Changing a nanobody against a bacterial glyoxalase-family protein

A site made largely of β-strands, with aromatic and aliphatic side chains interspersed among charged ones, poses a problem of balance: a binder must cover the greasy surface without burying polar groups unpartnered. Here the site belongs to a bacterial glyoxalase/fosfomycin resistance/dioxygenase domain-containing protein, and the binder is a nanobody.

Target sequence: MYLGHFSVSLAVKDIRKSLTFYEALGFEKLDGDVEQNWLILKSGEAKIGLFQGMFEEDLLTFNPSDARALEKALKDKGIEPETGTSGDEGPAHFVLKDPDGRTILVDQF

Starting nanobody: QVQLVESGGGLVQAGGSLRLSCAASGFTLGIIGRAWFRRAPGKEREFVAAIEAFFGETFYTDSVKGRFTISRDHAKNTVSLQMNSLRPEDTAVYYCAAKSPALLLRGGLDYWGQGTRVTVSA

Computed backbone of the complex, before any changes:
Amino acid sequence: MYLGHFSVSLAVKDIRKSLTFYEALGFEKLDGDVEQNWLILKSGEAKIGLFQGMFEEDLLTFNPSDARALEKALKDKGIEPETGTSGDEGPAHFVLKDPDGRTILVDQF
Amino acid sequence: QVQLVESGGGLVQAGGSLRLSCAASGFTLGIIGRAWFRRAPGKEREFVAAIEAFFGETFYTDSVKGRFTISRDHAKNTVSLQMNSLRPEDTAVYYCAAKSPALLLRGGLDYWGQGTRVTVSA
Repeated sequence: MYLGHFSVSLAVKDIRKSLTFYEALGFEKLDGDVEQNWLILKSGEAKIGLFQGMFEEDLLTFNPSDARALEKALKDKGIEPETGTSGDEGPAHFVLKDPDGRTILVDQF
Repeated sequence: QVQLVESGGGLVQAGGSLRLSCAASGFTLGIIGRAWFRRAPGKEREFVAAIEAFFGETFYTDSVKGRFTISRDHAKNTVSLQMNSLRPEDTAVYYCAAKSPALLLRGGLDYWGQGTRVTVSA
């Protein structure tokens, strides 16, 4: 089972301050726009997203090729998503909570 | 406001190629992914292809795999759909759609273009 590429989607209070901080750690902008309140940053294989005003909790984010198949496989193992996928094809996402309440977003575009 | 404008549609013979383009403009929302959908006469709109901003991963419906290629030009804020080996059943109005960061946890697509017509003759 492969959930796809991993990144962390961080809910930030001031995206400009956050950008300055992560740039000092050596992250570089890969995509996004501070004026649009979102950024994707990269350092080697590490990718993080910065998002201001769009959600309140940091997310463990995975981008799979087939989220609906993953959801089915997880349900067969007794793991029930907090929010399930919709429809039969195209973009899909589901949301899990781990045992400590961390939010996991599995998002196929 | 974000606007999506498709171009590149037209009439083509079976076996031919077309390249569709989707230009995005606007100043209020980002775009974390773009998709192409199509609606054939008398049918519901169906997914064709998508590309996402985080890793550049691409997704295709089975009937177009190996024939269609989606790509993104960051500098021009455009997404293209290269359609090769076209068949009459590819005849449809093709729509560009976009997902903003605001829908990250909600799913769905925020913005839709007006569509561009593709007709594939036998």

All structures and effects below are computed, and none is measured. Numbering is sequential along each chain, not by an antibody scheme, and every change is in the binder.

I31L with G33L, both in CDR1, is predicted to weaken binding. In the starting binder, Ile31 grazes target Trp38 and Gly33 grazes target Phe109. The mutant cannot be placed reliably. Leucine may crowd the space beside the former glycine, but the two effects are not separable. The start remains the running best.

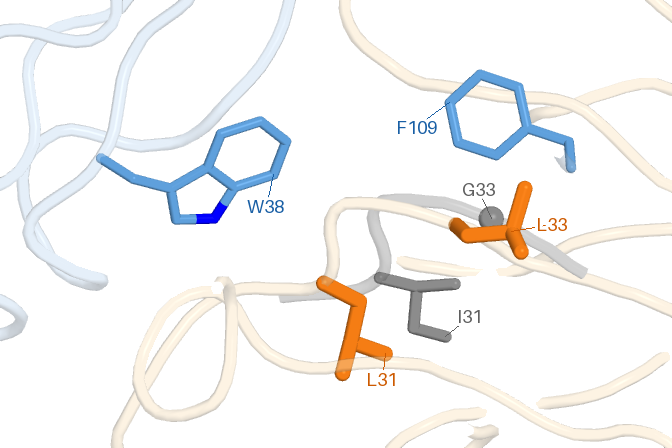
I31L and G33L near target Trp38 and Phe109, with old side chains gray, new ones orange and target residues blue. The close-ups each come from a single predicted structure, whose polar contacts are dashed; only those that persist from model to model count as bonds in the text.

F59N in CDR2 is predicted to be neutral. Binder Phe59 lies against target Ser65, Gln108 and Phe109, which the smaller asparagine only brushes. A new contact between binder Phe47 and target Glu89 may compensate. The change is not kept.

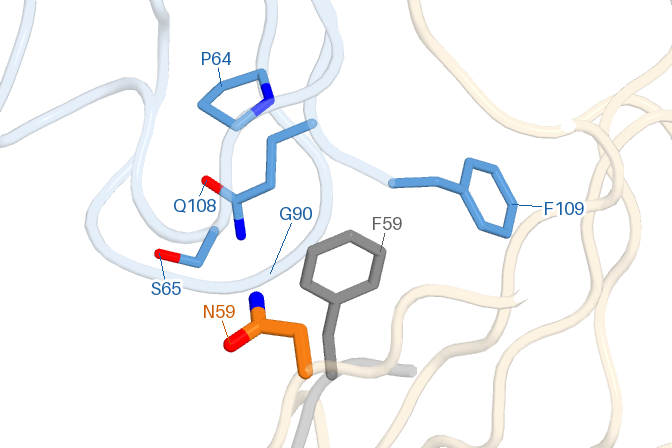
F59N beside target Ser65, Gly90, Gln108 and Phe109.

With G33M and L105S, predicted affinity is much lower. Binder Leu105, in CDR3, sits among target Phe55, Leu59 and Leu105, and its backbone hydrogen-bonds to target His93. No dependable complex emerges for the mutant. Serine would give up hydrophobic burial and methionine would add bulk near target Phe109, so either could be responsible.

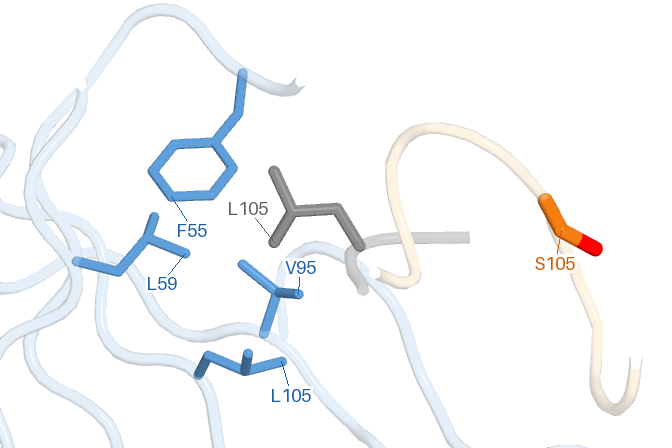
L105S laid onto the earlier pose, with target Phe55, Leu59, Val95 and Leu105.

F54Y leaves predicted binding about the same and is set aside. Like the original CDR2 phenylalanine, tyrosine contacts target Ile40 and makes a backbone hydrogen bond to target Lys47, though it loses target Phe51. Binder Leu105 also parts from target Phe55. The added hydroxyl seems tolerated but unhelpful.

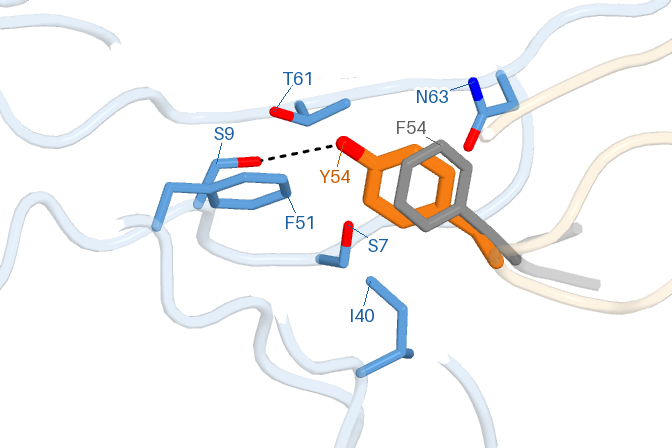
F54Y among target Ser7, Ser9, Ile40 and Phe51.

The neighboring change, F55L, is disfavored by the calculation. Binder Phe55 spreads across target His5, Ser7, Lys47 and Asn63, whereas the leucine mutant has no well-defined binding mode. A broad, flat ring probably covers this rather polar surface better than a branched chain.

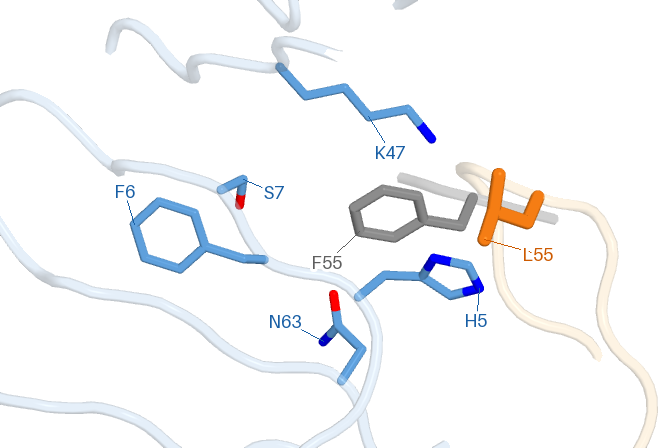
F55L facing target His5, Phe6, Ser7, Lys47 and Asn63.

R34K in CDR1 is predicted to be neutral, and arginine stays. Neither basic side chain touches the target consistently. Elsewhere, binder His74 gains a hydrogen bond to target Asp31, while binder Leu105 loses target Phe55.

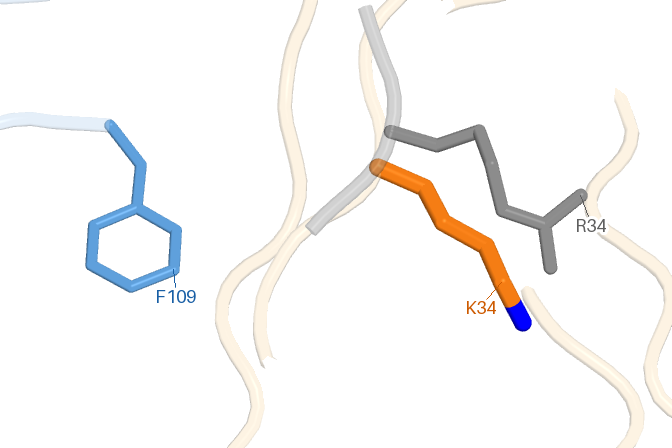
R34K with target Phe109.

A102M in CDR3 makes little difference to predicted affinity and is not retained. Methionine rests on target Met54, which alanine only skims, and binder Phe47 picks up target Glu89. The extra contact may just repay the cost of ordering a flexible side chain.

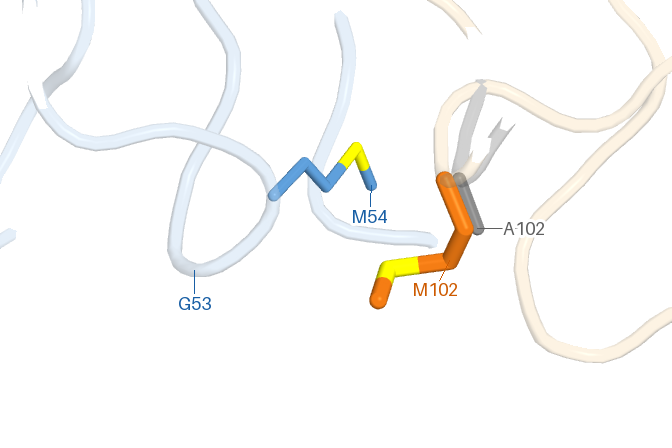
A102M beside target Gly53 and Met54.

L105W is predicted to strengthen binding and becomes the running best. Of the leucine's target partners, Phe55, Leu59, Leu105 and His93, tryptophan keeps only Phe55, and the salt bridge from binder Lys99 to target Asp107 also goes. In exchange, binder Leu29, Ile32 and Phe47 gain target Met54, Phe51 and Phe109, respectively. The benefit may come from this wider resettling more than from the indole itself.

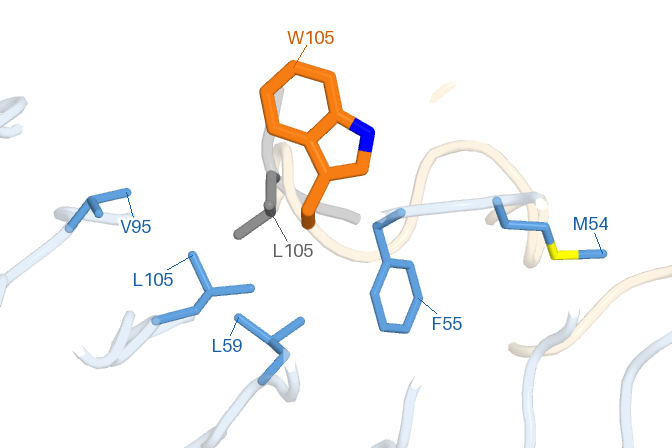
L105W among target Met54, Phe55, Leu59, Val95 and Leu105.

Adding L29I and E57S is predicted to be deleterious. In CDR1, binder Leu29 contacts target Met54 and hydrogen-bonds through its backbone to target Trp38; isoleucine holds neither. In CDR2, serine keeps the glutamate's hydrogen bond to target His5 but not its packing. Either loss could outweigh the restored salt bridge from binder Lys99 to target Asp107.

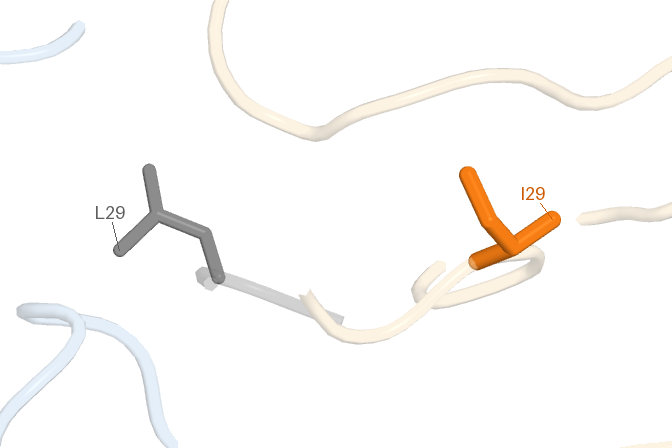
L29I, with the old binder laid onto the new pose.

Predicted binding is weaker with P101R. The CDR3 proline fits against target Trp38, Phe51 and Met54. Arginine reaches target Phe51 and Phe55, hydrogen-bonds to target Ser9 and pairs with target Asp107. However, the binder shifts and its Leu29 and Ile32 lose target Trp38. The new polar bonds apparently do not repay the disturbed packing.

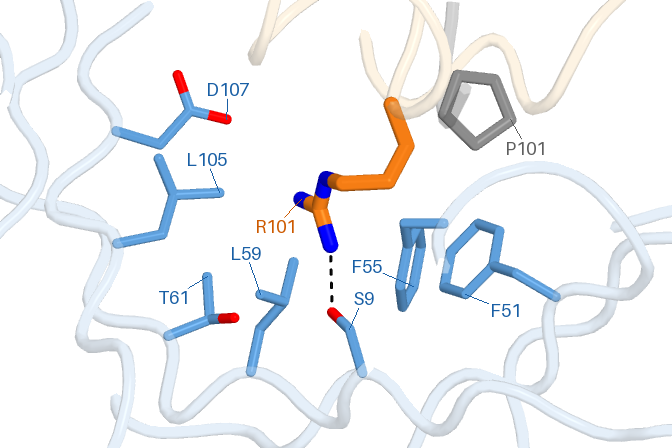
P101R near target Ser9, Phe51, Phe55 and Asp107, with the old binder laid onto the new pose.

L104K is strongly disfavored by the calculation. Binder Leu104, in CDR3, lies against target Phe51 and Leu59, and with lysine no trustworthy placement is found. Forcing a charge into this hydrophobic patch is the likely cost.

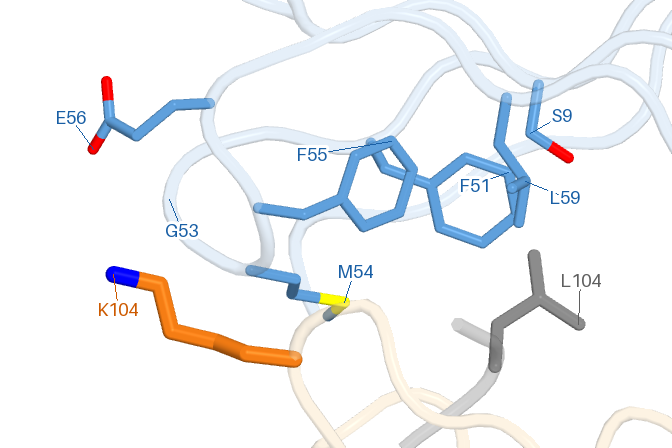
L104K laid onto the earlier pose, with target Phe51, Phe55 and Leu59.

I31L with D110Y is predicted to be beneficial, and both join the running best. Binder Leu31 settles against target Trp38, which isoleucine only grazed. In CDR3, Tyr110 just reaches target Pro91, where aspartate had no lasting partner. The binder moves: its Phe47 gains target Pro91 and its His74 gains target Asp31, while its Leu29, Ile32 and Ala53 release target Trp38. Neither change can take sole credit, but the result casts suspicion on G33L in the first mutant.

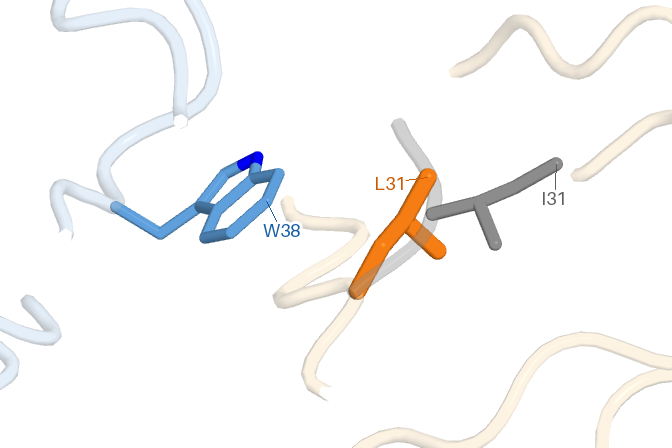
I31L beside target Trp38.

G30D with F54L is predicted to weaken binding greatly. Binder Gly30 skirts target Trp38, Phe51 and Met54, while binder Phe54 now nests among target Ser7, Ile40, Lys47, Ile48 and Gly49. The mutant's position is unresolved. A carboxylate beside hydrophobic residues and the loss of a well-seated ring are both plausible causes.

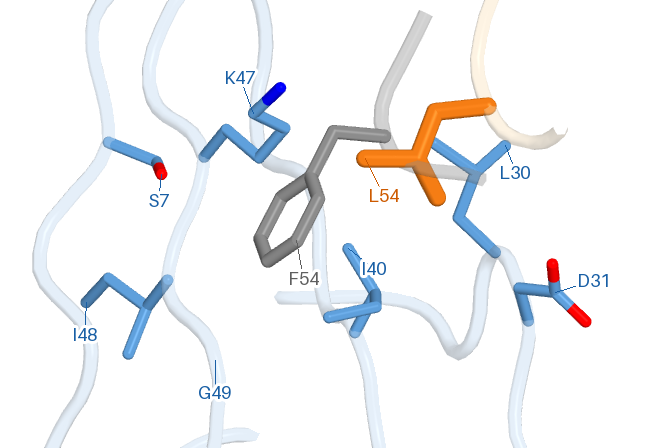
F54L among target Ser7, Ile40, Lys47, Ile48 and Gly49.

For A50Q with E52W, predicted affinity is far lower. Both original CDR2 residues contact target Phe109. Their replacements keep it, glutamine adding a hydrogen bond to its backbone and tryptophan reaching target Gln108. But the pose changes, binder Phe54 loses target Ile48 and its backbone bond to target Lys47, and binder Phe47 leaves target Pro91. The combined bulk seems to lever the binder out of position.

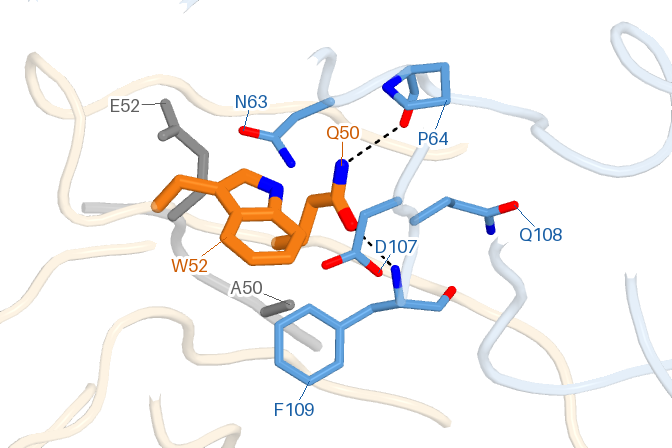
A50Q and E52W near target Asp107, Gln108 and Phe109.

The reversion W105L is favored by the calculation and is carried forward. In the current pose, tryptophan rests only on target Thr103. Leucine recovers target Phe55 and Leu59, and binder Leu104 trades target Leu59 for target His93 and Asp107, including a backbone hydrogen bond to the histidine. The preferred size at binder position 105 thus appears to depend on the surrounding sequence and pose.

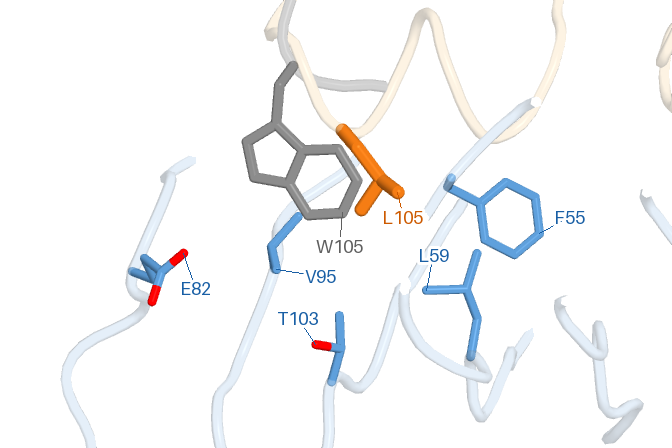
W105L among target Phe55, Leu59, Val95 and Thr103.

G108Q in CDR3 is predicted to be neutral and is dropped. Glutamine, like glycine, only brushes target His93. Binder Leu109 gains target Pro91 and His93, without evident benefit.

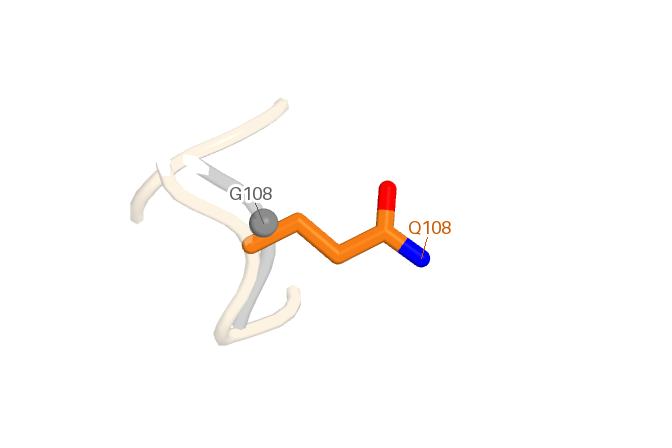
G108Q in the binder.

F55W with G56Q leaves predicted affinity essentially unchanged, so neither is kept. Tryptophan retains target His5 and Lys47, adds target Glu45, and replaces packing on target Phe6 with a hydrogen bond to its backbone. Binder position 56 stays out of contact. Binder Phe54 loses its backbone bond to target Lys47, perhaps offsetting the gains.

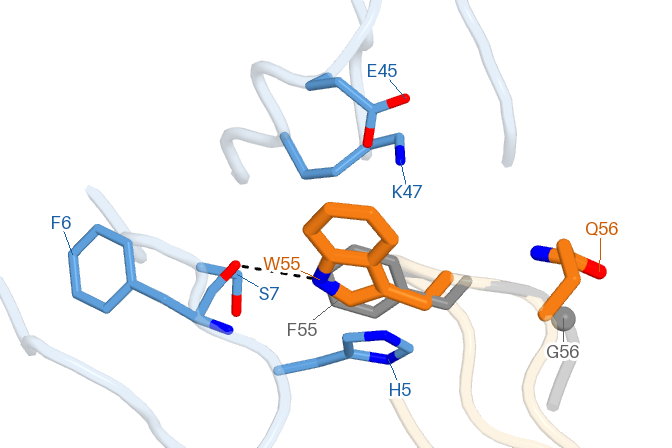
F55W and G56Q near target His5, Phe6, Glu45 and Lys47.

I32F in CDR1 is predicted to be deleterious. The ring keeps the isoleucine's contact with target Phe51 and extends to target Ser9 and Leu105, but binder Leu104 loses target Asp107 and binder Tyr110 loses target Pro91. It may be crowding CDR3, although the contacts alone do not settle this.

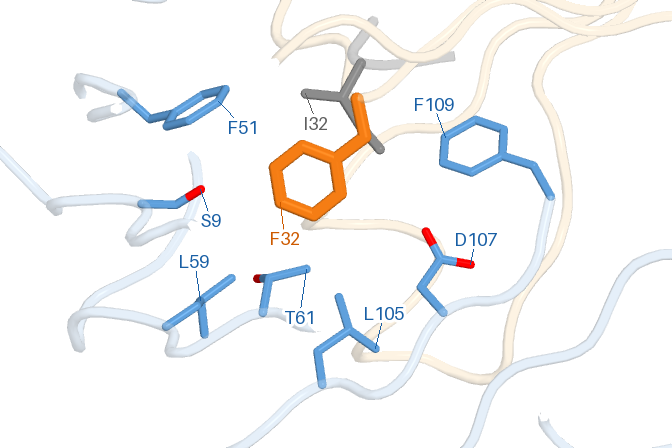
I32F among target Ser9, Phe51, Leu105 and Asp107.

When G30N accompanies I32F, predicted binding is much weaker. Asparagine loses the glycine's light touch on target Trp38, Phe51 and Met54, while the new ring lies against target Phe51 and Leu105. Binder Phe54 and Leu104 lose packing with target Lys47 and Asp107, respectively. Since I32F alone costs less, G30N appears to add harm, possibly because the loop needs glycine's small size or flexibility.

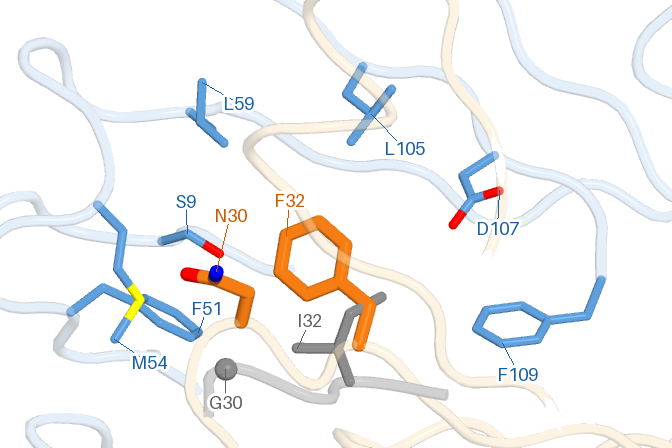
G30N and I32F near target Phe51, Met54, Leu105 and Asp107.

The best design overall is the one left by the W105L reversion. It differs from the start only by I31L and D110Y, and its predicted binding is much stronger.

Final nanobody: QVQLVESGGGLVQAGGSLRLSCAASGFTLGLIGRAWFRRAPGKEREFVAAIEAFFGETFYTDSVKGRFTISRDHAKNTVSLQMNSLRPEDTAVYYCAAKSPALLLRGGLYYWGQGTRVTVSA

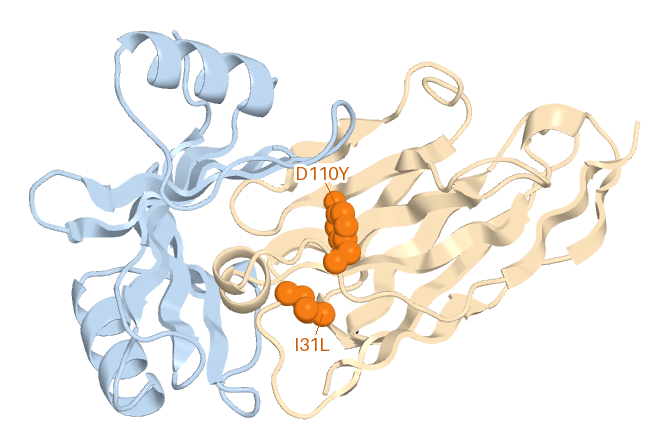
The final complex, with the target pale blue, the binder pale orange and the side chains changed by I31L and D110Y as orange spheres.

Against this target, the predictions favor moderately sized hydrophobic side chains at the center: binder Ile32, Pro101, Leu104 and Leu105 over target Phe51, Phe55, Leu59 and Leu105. They favor aromatic rings at binder positions 54 and 55, over the strands bearing target His5, Ile40 and Lys47, and phenylalanine suffices at both. Binder Leu31 and Tyr110 are favored as a pair, with the tyrosine joining binder Phe37 and Phe47 around target Pro91. The modelled interface also has salt bridges from binder Arg72 to target Asp31 and from binder Lys99 to target Asp107, though neither is tested directly.

The predictions disfavor a positive charge at binder position 101 or 104, phenylalanine at 32, and enlarging 50 and 52 together. They also suggest keeping binder Gly30 and Gly33, although these are only ever changed alongside another residue. Added contacts tend to bring no predicted gain when they unseat the CDR2 and CDR3 residues already in place.